The target is a bacterial heme NO-binding domain-containing protein.

Target sequence: MKGIVFNLMEEAVSAEFGEETWDRLLDEAGLDGAYTSLGSYDDAEVVRLVEVASRILGIAPQDVLRWFGQRAMPLLVARYPQFFAPHASTRAFLLTLNSLIHPEVRKLYPGATPPVFDFDTSDSDTLVIGYNSARRLCALAEGFMQGAAAHYGQAARLTQPRCMHDGADKCVFHVQFTA

Starting nanobody: QVQLVESGGGLVQAGGSLRLSCAVSGRISSLNTLGWFRQAPGKEREFVAGIERIGGKTYVADSAKGRFTISRDNAKNSVYLQMDSLKPEDTALYYCAAAEYVPPEGFPRENRFLYWGQGTQVTVSS

Folding the sequences together gives this model.
């Protein structure tokens, strides 16, 4: 996991819950918090932070991940407005993830391994999105989609007929974006 | 799917109190903000109060500020609107509504709320 993910998590937690909450997450996770954006760190460190946050906030780990995705998106817009500005809609933005956005992320962050999404665009109203990754972070991906929708002035009606955390082979989202 | 069911409405005298409840079921993990809207006869629906599911940040419309308190019980998947010092102007159909995400700096807009209950009537007599 690239250090920028931890930097975004620190910023989101500090803004919502204060710096003392971030320090507590690090202490209880047994982490020193010396994350640099270009650094590479074990994925288990994200998992440990999420599990501690889940316990402290009294919410499921998937809810922590979804919250983080939602709050991280405006921070990414501020850092990389060029990834968002060319698009007039959330759907248009999402369809560039595999071909444009993730290749640029790999250039900016050597060693980054962003997920590859499957898209079914056969229905103009409902975008079908598949997520399959060894990291099993579909709730984070969901949060990012919701945050992106907010950036484009849209709401996301989202259902998840398949989830890896329920034993499926991948996560599948059905998403409708409305103004 | 998400379902919202309101309860606790009724008839009350001016200056009285009511507590509205909203039971939330279905895929609630995707929801970020829960709120109450109201619609008086012949008026447009208006925002009353909202609460974030995580962190507990609240939003209260100016017309309700200081009189209404929104709260949430995550264990029961419920949201509550405590209405004190009720006025005849508060007479309306009160809707529980849910949104998947509302930007942190924004006042909750109705178009962000994709899931709606059937409403519960509140009538405040003079």
């Amino acid at each position: 996991m690239k250090g920028i993910v931890f930097n975004l998590m620190e910023e989101a937690v500090s803004a919502e819950f204060g710096e003392e909450t971030w320090d507590r997450l690090l202490d209880e996770a047994g982490l020193d918090g010396a994350y640099t954006s270009l650094g590479s760190y074990d994925d288990a460190e994200v998992v440990r932070l999420v599990e501690v946050a889940s316990r402290i906030l009294g919410i499921a780990p998937q809810d922590v991940l979804r919250w983080f995705g939602q709050r991280a998106m405006p921070l990414l817009v501020a850092r990389y407005p060029q990834f968002f500005a060319p698009h007039a809609s959330t759907r248009a933005f999402l369809l560039t993830l595999n071909s444009l956005i993730h290749p640029e992320v790999r250039k900016l962050y050597p060693g980054a391994t962003p997920p590859v999404f499957d898209f079914d665009t056969s229905d103009s109203d409902t975008l079908v999105i598949g997520y399959n990754s060894a990291r099993r972070l579909c709730a984070l991906a969901e949060g990012f989609m919701q945050g992106a929708a907010a950036h484009y002035g849209q709401a996301a009606r989202l259902t998840q007929p398949r989830c890896m955390h329920d034993g499926a082979d991948k996560c599948v989202f059905h998403v409708q974006f409305t103004a | 799917q998400v379902q919202l069911v309101e309860s606790g409405g009724g008839l009350v005298q001016a200056g009285g109190s009511l507590r509205l409840s909203c039971a939330v079921s279905g895929r609630i993990s995707s929801l970020n903000t829960l709120g109450w809207f109201r619609q008086a006869p012949g008026k447009e629906r208006e925002f009353v109060a909202g609460i974030e599911r995580i962190g507990g940040k609240t939003y209260v419309a100016d017309s309700a500020k200081g009189r209404f308190t929104i709260s949430r019980d995550n264990a029961k998947n419920s949201v509550y609107l405590q209405m004190d010092s009720l006025k005849p102007e508060d007479t309306a159909l009160y809707y529980c509504a849910a949104a998947e995400y509302v930007p942190p700096e924004g006042f909750p807009r109705e178009n962000r709320f994709l899931y709606w209950g059937q409403g519960t009537q509140v009538t405040v007599s003079s």

All structures and binding outcomes here are computed predictions, not measurements.

What does L114->A do in the nanobody's CDR3, where leucine rests against the target's A155, A156 and R157?

The design is predicted to bind better than the start and becomes the running best. Alanine keeps the packing and backbone hydrogen bond with target R157, suggesting that a small side chain fits more comfortably beside this strand.

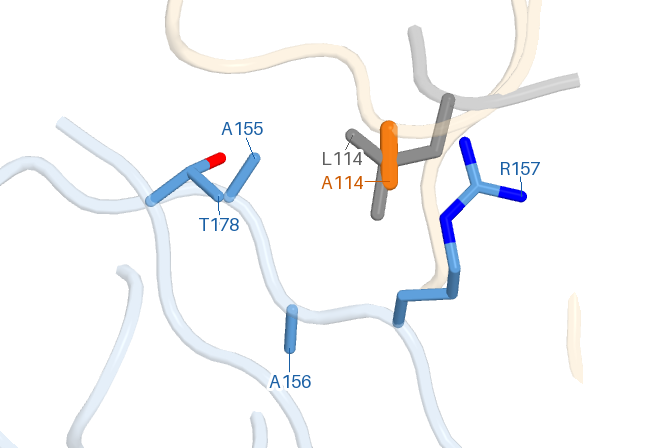
L114->A beside target A155, A156 and R157, with the old side chain gray, the new one orange and target residues blue. Here and below, any dashes link polar atoms that lie close in one sampled model; the text follows the consensus of the predictions, so the two can differ.

What about R53->Q + Y101->T, given that the CDR2 arginine forms a salt bridge with target D63 and the CDR3 tyrosine touches target Q70, R71 and A150?

This design is inferior by the score and is dropped. Glutamine finds no lasting partner, while threonine reaches only target A149 and A150. Losing the charge pair, the ring's broad coverage or both is the likely cost.

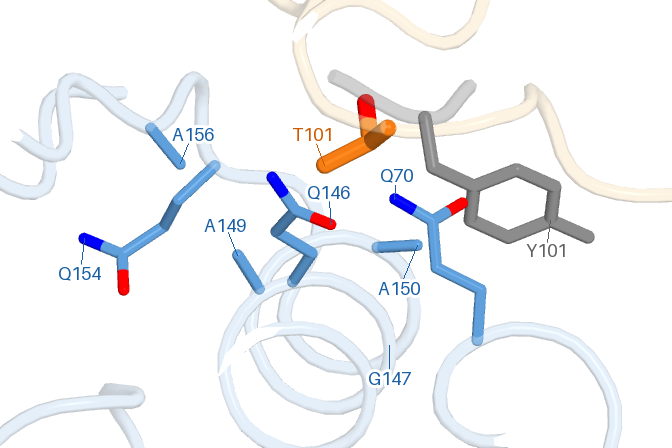
Y101->T near target Q70, Q146, A149 and A150.

How does R27->L + Y115->G fare? The CDR1 arginine pairs with target E142 near the like-charged R66, and the CDR3 tyrosine lies on target R157 and hydrogen-bonds to L158's backbone.

Predicted binding is far worse, so the running best stands. No reliable pose emerges, perhaps because two separate anchors disappear together.

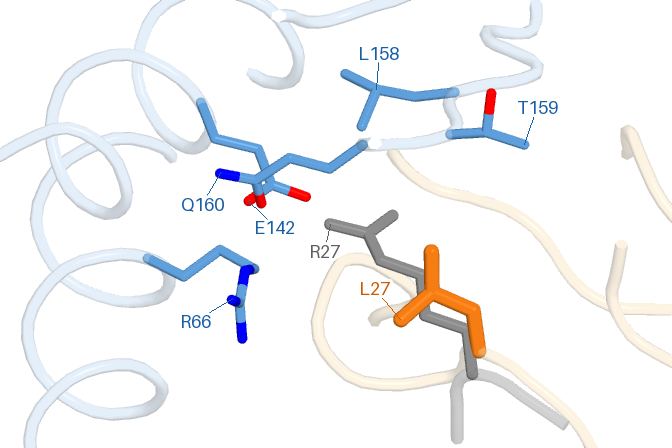
R27->L, overlaid on the earlier pose, near target R66, E142 and Q160.

What follows from P108->D + R112->L in CDR3, where proline has no consistent contact and arginine leans on target G153?

The pair is superior by the score and is kept. Leucine covers target G153 and Q154, neighboring binder N111 gains a backbone hydrogen bond to target A155, and aspartate remains unengaged. Leucine may nestle better against this loop, though the replacements are not tested separately.

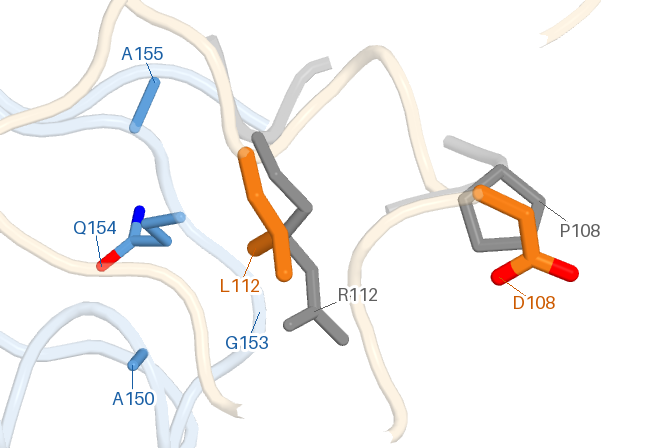
P108->D + R112->L with target G153, Q154 and A155.

And Y101->L + L112->H, with tyrosine now spanning target Q70, R71, Q146, G147 and A150, and leucine on target G153 and Q154?

The design is predicted to bind far worse and is discarded. Its placement on the target is uncertain; plausibly, removing the broad ring while making a nonpolar contact polar undermines CDR3.

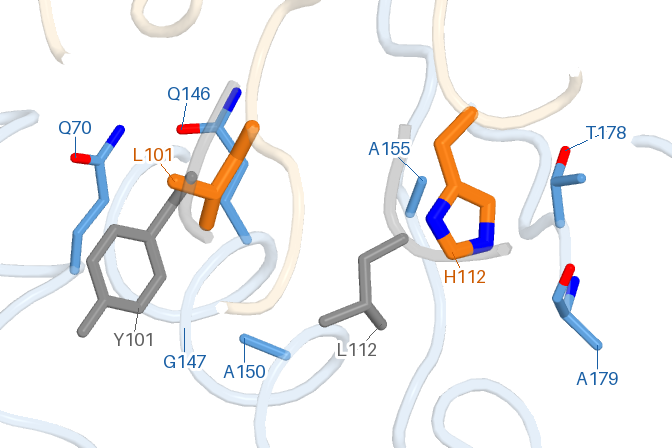
Y101->L + L112->H with target Q70, Q146, A150 and A155.

What comes of I54->L + R109->Q, where the CDR2 isoleucine sits against target I59, D63 and W67 and the CDR3 arginine grazes target G153?

By the score it is inferior, and neither replacement is kept. Leucine retains target I59 and W67 but loses D63, and glutamine makes no stable contact. Isoleucine's branching may suit this patch better.

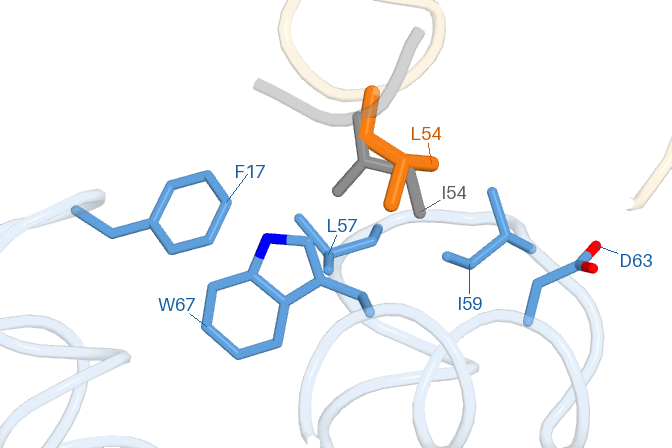
I54->L among target F17, I59, D63 and W67.

How about E52->T + R53->N in CDR2? These residues form salt bridges with target R71 and D63, respectively, while lying near like charges on target E16 and R66.

Binding is predicted to be worse, leaving the running best unchanged. Neither new side chain holds a contact, so the lost bridges probably outweigh any relief from repulsion.

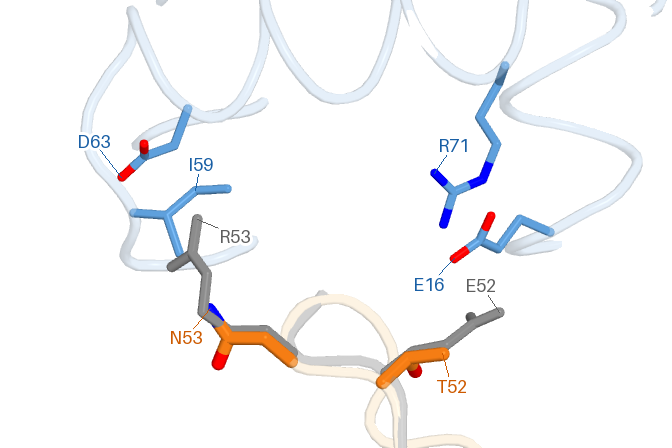
E52->T + R53->N near target E16, D63 and R71.

What happens with N32->D + P103->L, where the CDR1 asparagine brushes target Q70 and R71 and the CDR3 proline touches target A150?

This design is predicted to bind better and becomes the running best. Aspartate forms a salt bridge with target R71, and leucine reaches target P74 as well as A150. Both the charge pairing and the added nonpolar contact could contribute.

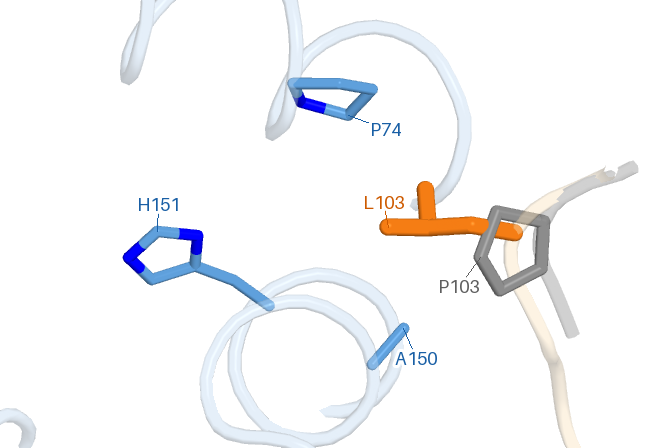
P103->L beside target P74, A150 and H151.

Where does D32->N + L112->F lead, replacing the aspartate paired with target R71 and the leucine on target G153 and Q154?

It is far inferior by the score and is set aside, with no dependable pose. Asparagine gives up the salt bridge, but earlier designs tolerate it, so the bulky phenylalanine may add a problem of its own.

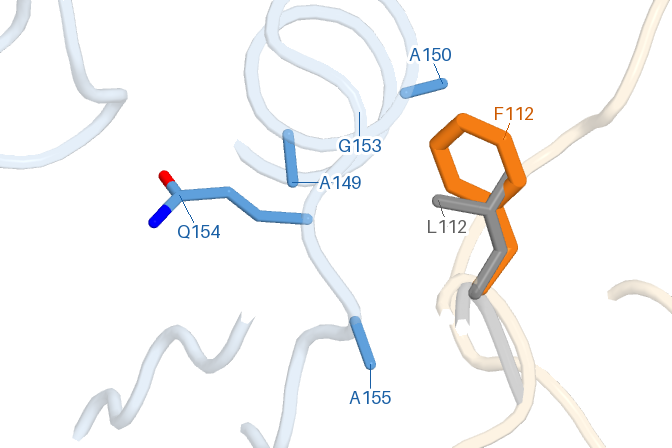
L112->F, overlaid on the earlier pose, near target A150, G153 and Q154.

What of S29->A + Y115->N, where the CDR1 serine's backbone hydrogen-bonds to target R66 and tyrosine lies against target R157?

Predicted binding is about the same, and the running best stays. Alanine preserves the backbone bond, which needs no serine hydroxyl. Asparagine hydrogen-bonds to target R157, possibly offsetting the lost ring packing.

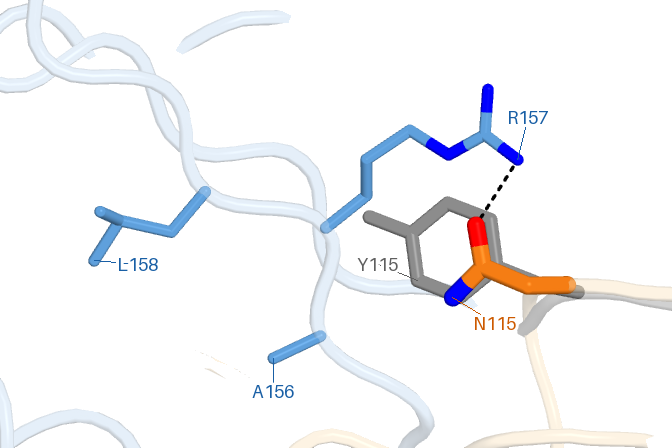
Y115->N alongside target A156, R157 and L158.

How does Y101->A + L112->G turn out, with tyrosine lying across the target helices bearing Q70 and A150, and leucine on the target's G153 loop?

The design is predicted to bind far worse and is dropped. It cannot be placed with confidence, probably because so little side chain remains to cover either patch.

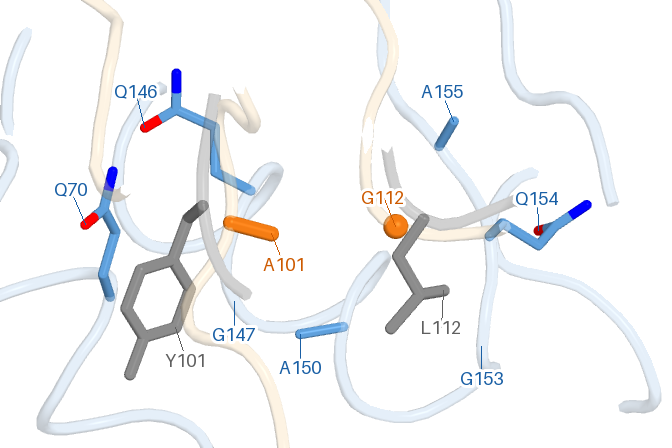
Y101->A + L112->G with target Q70, A150, G153 and Q154.

What is the effect of I28->V + F113->Y, where the CDR1 isoleucine has no regular target partner and the CDR3 phenylalanine only skims target A155?

The result is superior by the score, and both replacements carry forward. The contacts are essentially unchanged and do not explain the gain.

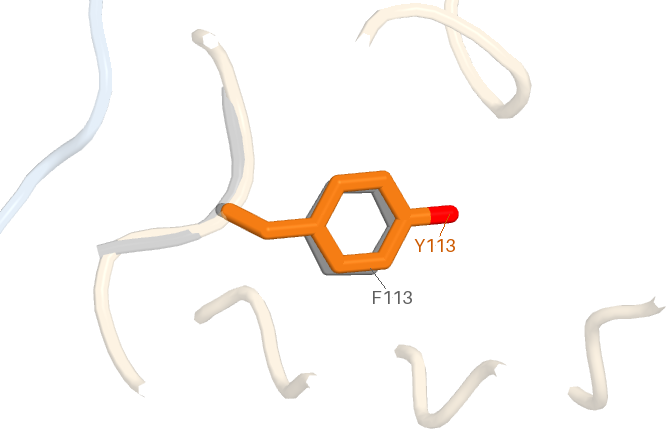
F113->Y, with no target residue near enough to draw.

And V102->I + E110->P in CDR3, where valine just reaches target A150 and glutamate has no persistent contact?

The design is about level by the score and is not adopted. Both positions stay peripheral, which may explain their tolerance, although binder E100 loses its packing against target R157.

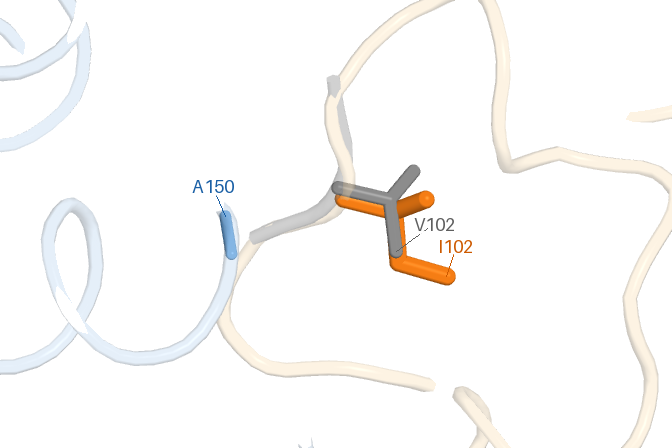
V102->I near target A150.

What does E52->L + E100->L bring? The CDR2 glutamate pairs with target R71 near the like-charged E16. The CDR3 glutamate lies against target Q146, A156, R157 and L158, hydrogen-bonding to Q146 and the L158 backbone.

Predicted to bind better, this becomes the running best. Binder L100 keeps that packing and makes a backbone hydrogen bond to target Q70, while binder L52 only grazes its old neighbors. Leucine may avoid the cost of burying a charge at 100, and the bridge from 52 may be dispensable now that binder D32 pairs with target R71.

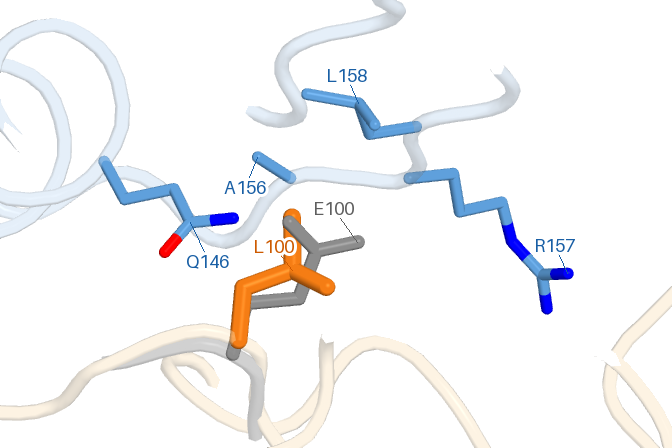
E100->L against target Q146, A156, R157 and L158.

What about D32->H + L100->W, where aspartate engages target Q70 and R71 and leucine sits between target Q146 and the A156 to L158 strand?

By the score the pair is far inferior, and it is rejected. Histidine hydrogen-bonds to target Q70 but lacks the salt bridge. Tryptophan reaches target M145, A149 and V175, yet binder S29 loses its backbone bond and binder Y101 some of its packing. The large ring may be displacing neighboring contacts.

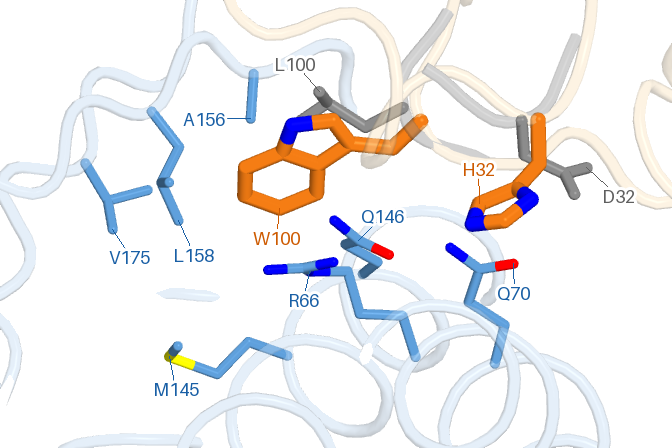
D32->H + L100->W with target Q70, M145, Q146 and V175.

How does R53->K + A114->L compare, with arginine bridging to target D63, and alanine touching target A156 and bonding through its backbone to R157?

It is predicted to bind far worse and is not kept. Lysine scarcely reaches target D63 despite its positive charge. Leucine packs along target A155 to R157, but binder positions 114 and 115 lose their hydrogen bonds to that strand. Crowding there and the lost salt bridge probably both matter.

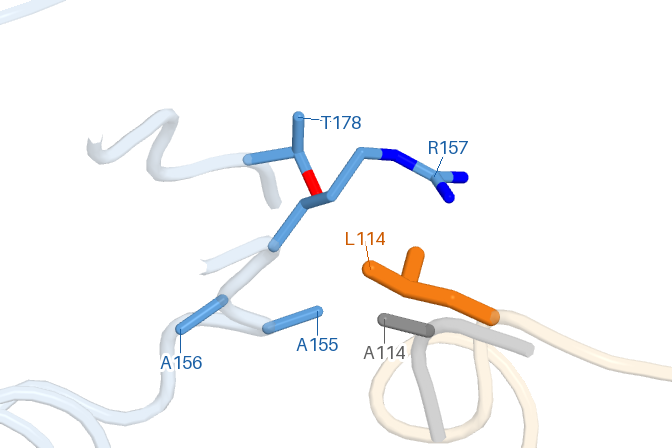
A114->L beside target A155, A156 and R157.

Which design is best overall?

It combines I28->V + N32->D + E52->L + E100->L + P103->L + P108->D + R112->L + F113->Y + L114->A. It is predicted to bind far better than the start, with a confidently modelled interface.

Final sequence: QVQLVESGGGLVQAGGSLRLSCAVSGRVSSLDTLGWFRQAPGKEREFVAGILRIGGKTYVADSAKGRFTISRDNAKNSVYLQMDSLKPEDTALYYCAAALYVLPEGFDRENLYAYWGQGTQVTVSS

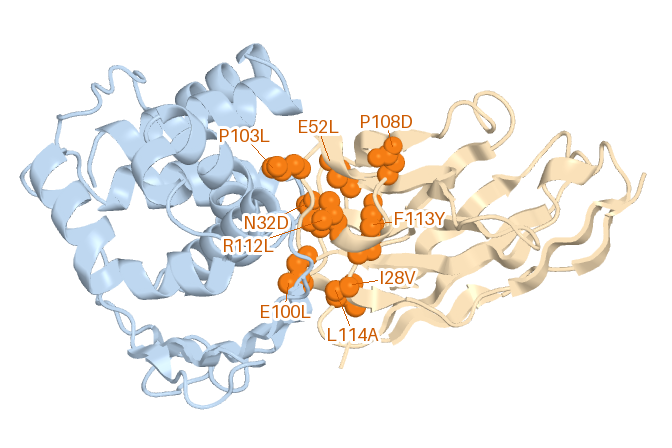
The final complex, with the target pale blue, the binder pale orange and side chains that differ from the start as orange spheres.

What does this target want from a binder?

The predictions favor charged partners for the target's helices: binder R27 for target E142, binder D32 for target R71, and binder R53 for target D63. They also favor isoleucine at binder 54 against target I59 and W67, a broad tyrosine at binder 101, and leucines at 100, 103 and 112. Along the target's R157 strand, they prefer a small alanine at binder 114 and accept tyrosine or asparagine at 115.

They disfavor shrinking binder Y101, replacing R53 even with lysine, and placing bulky rings at 100 or 112. Only L114->A is tested alone, so the other preferences are inferred from paired replacements.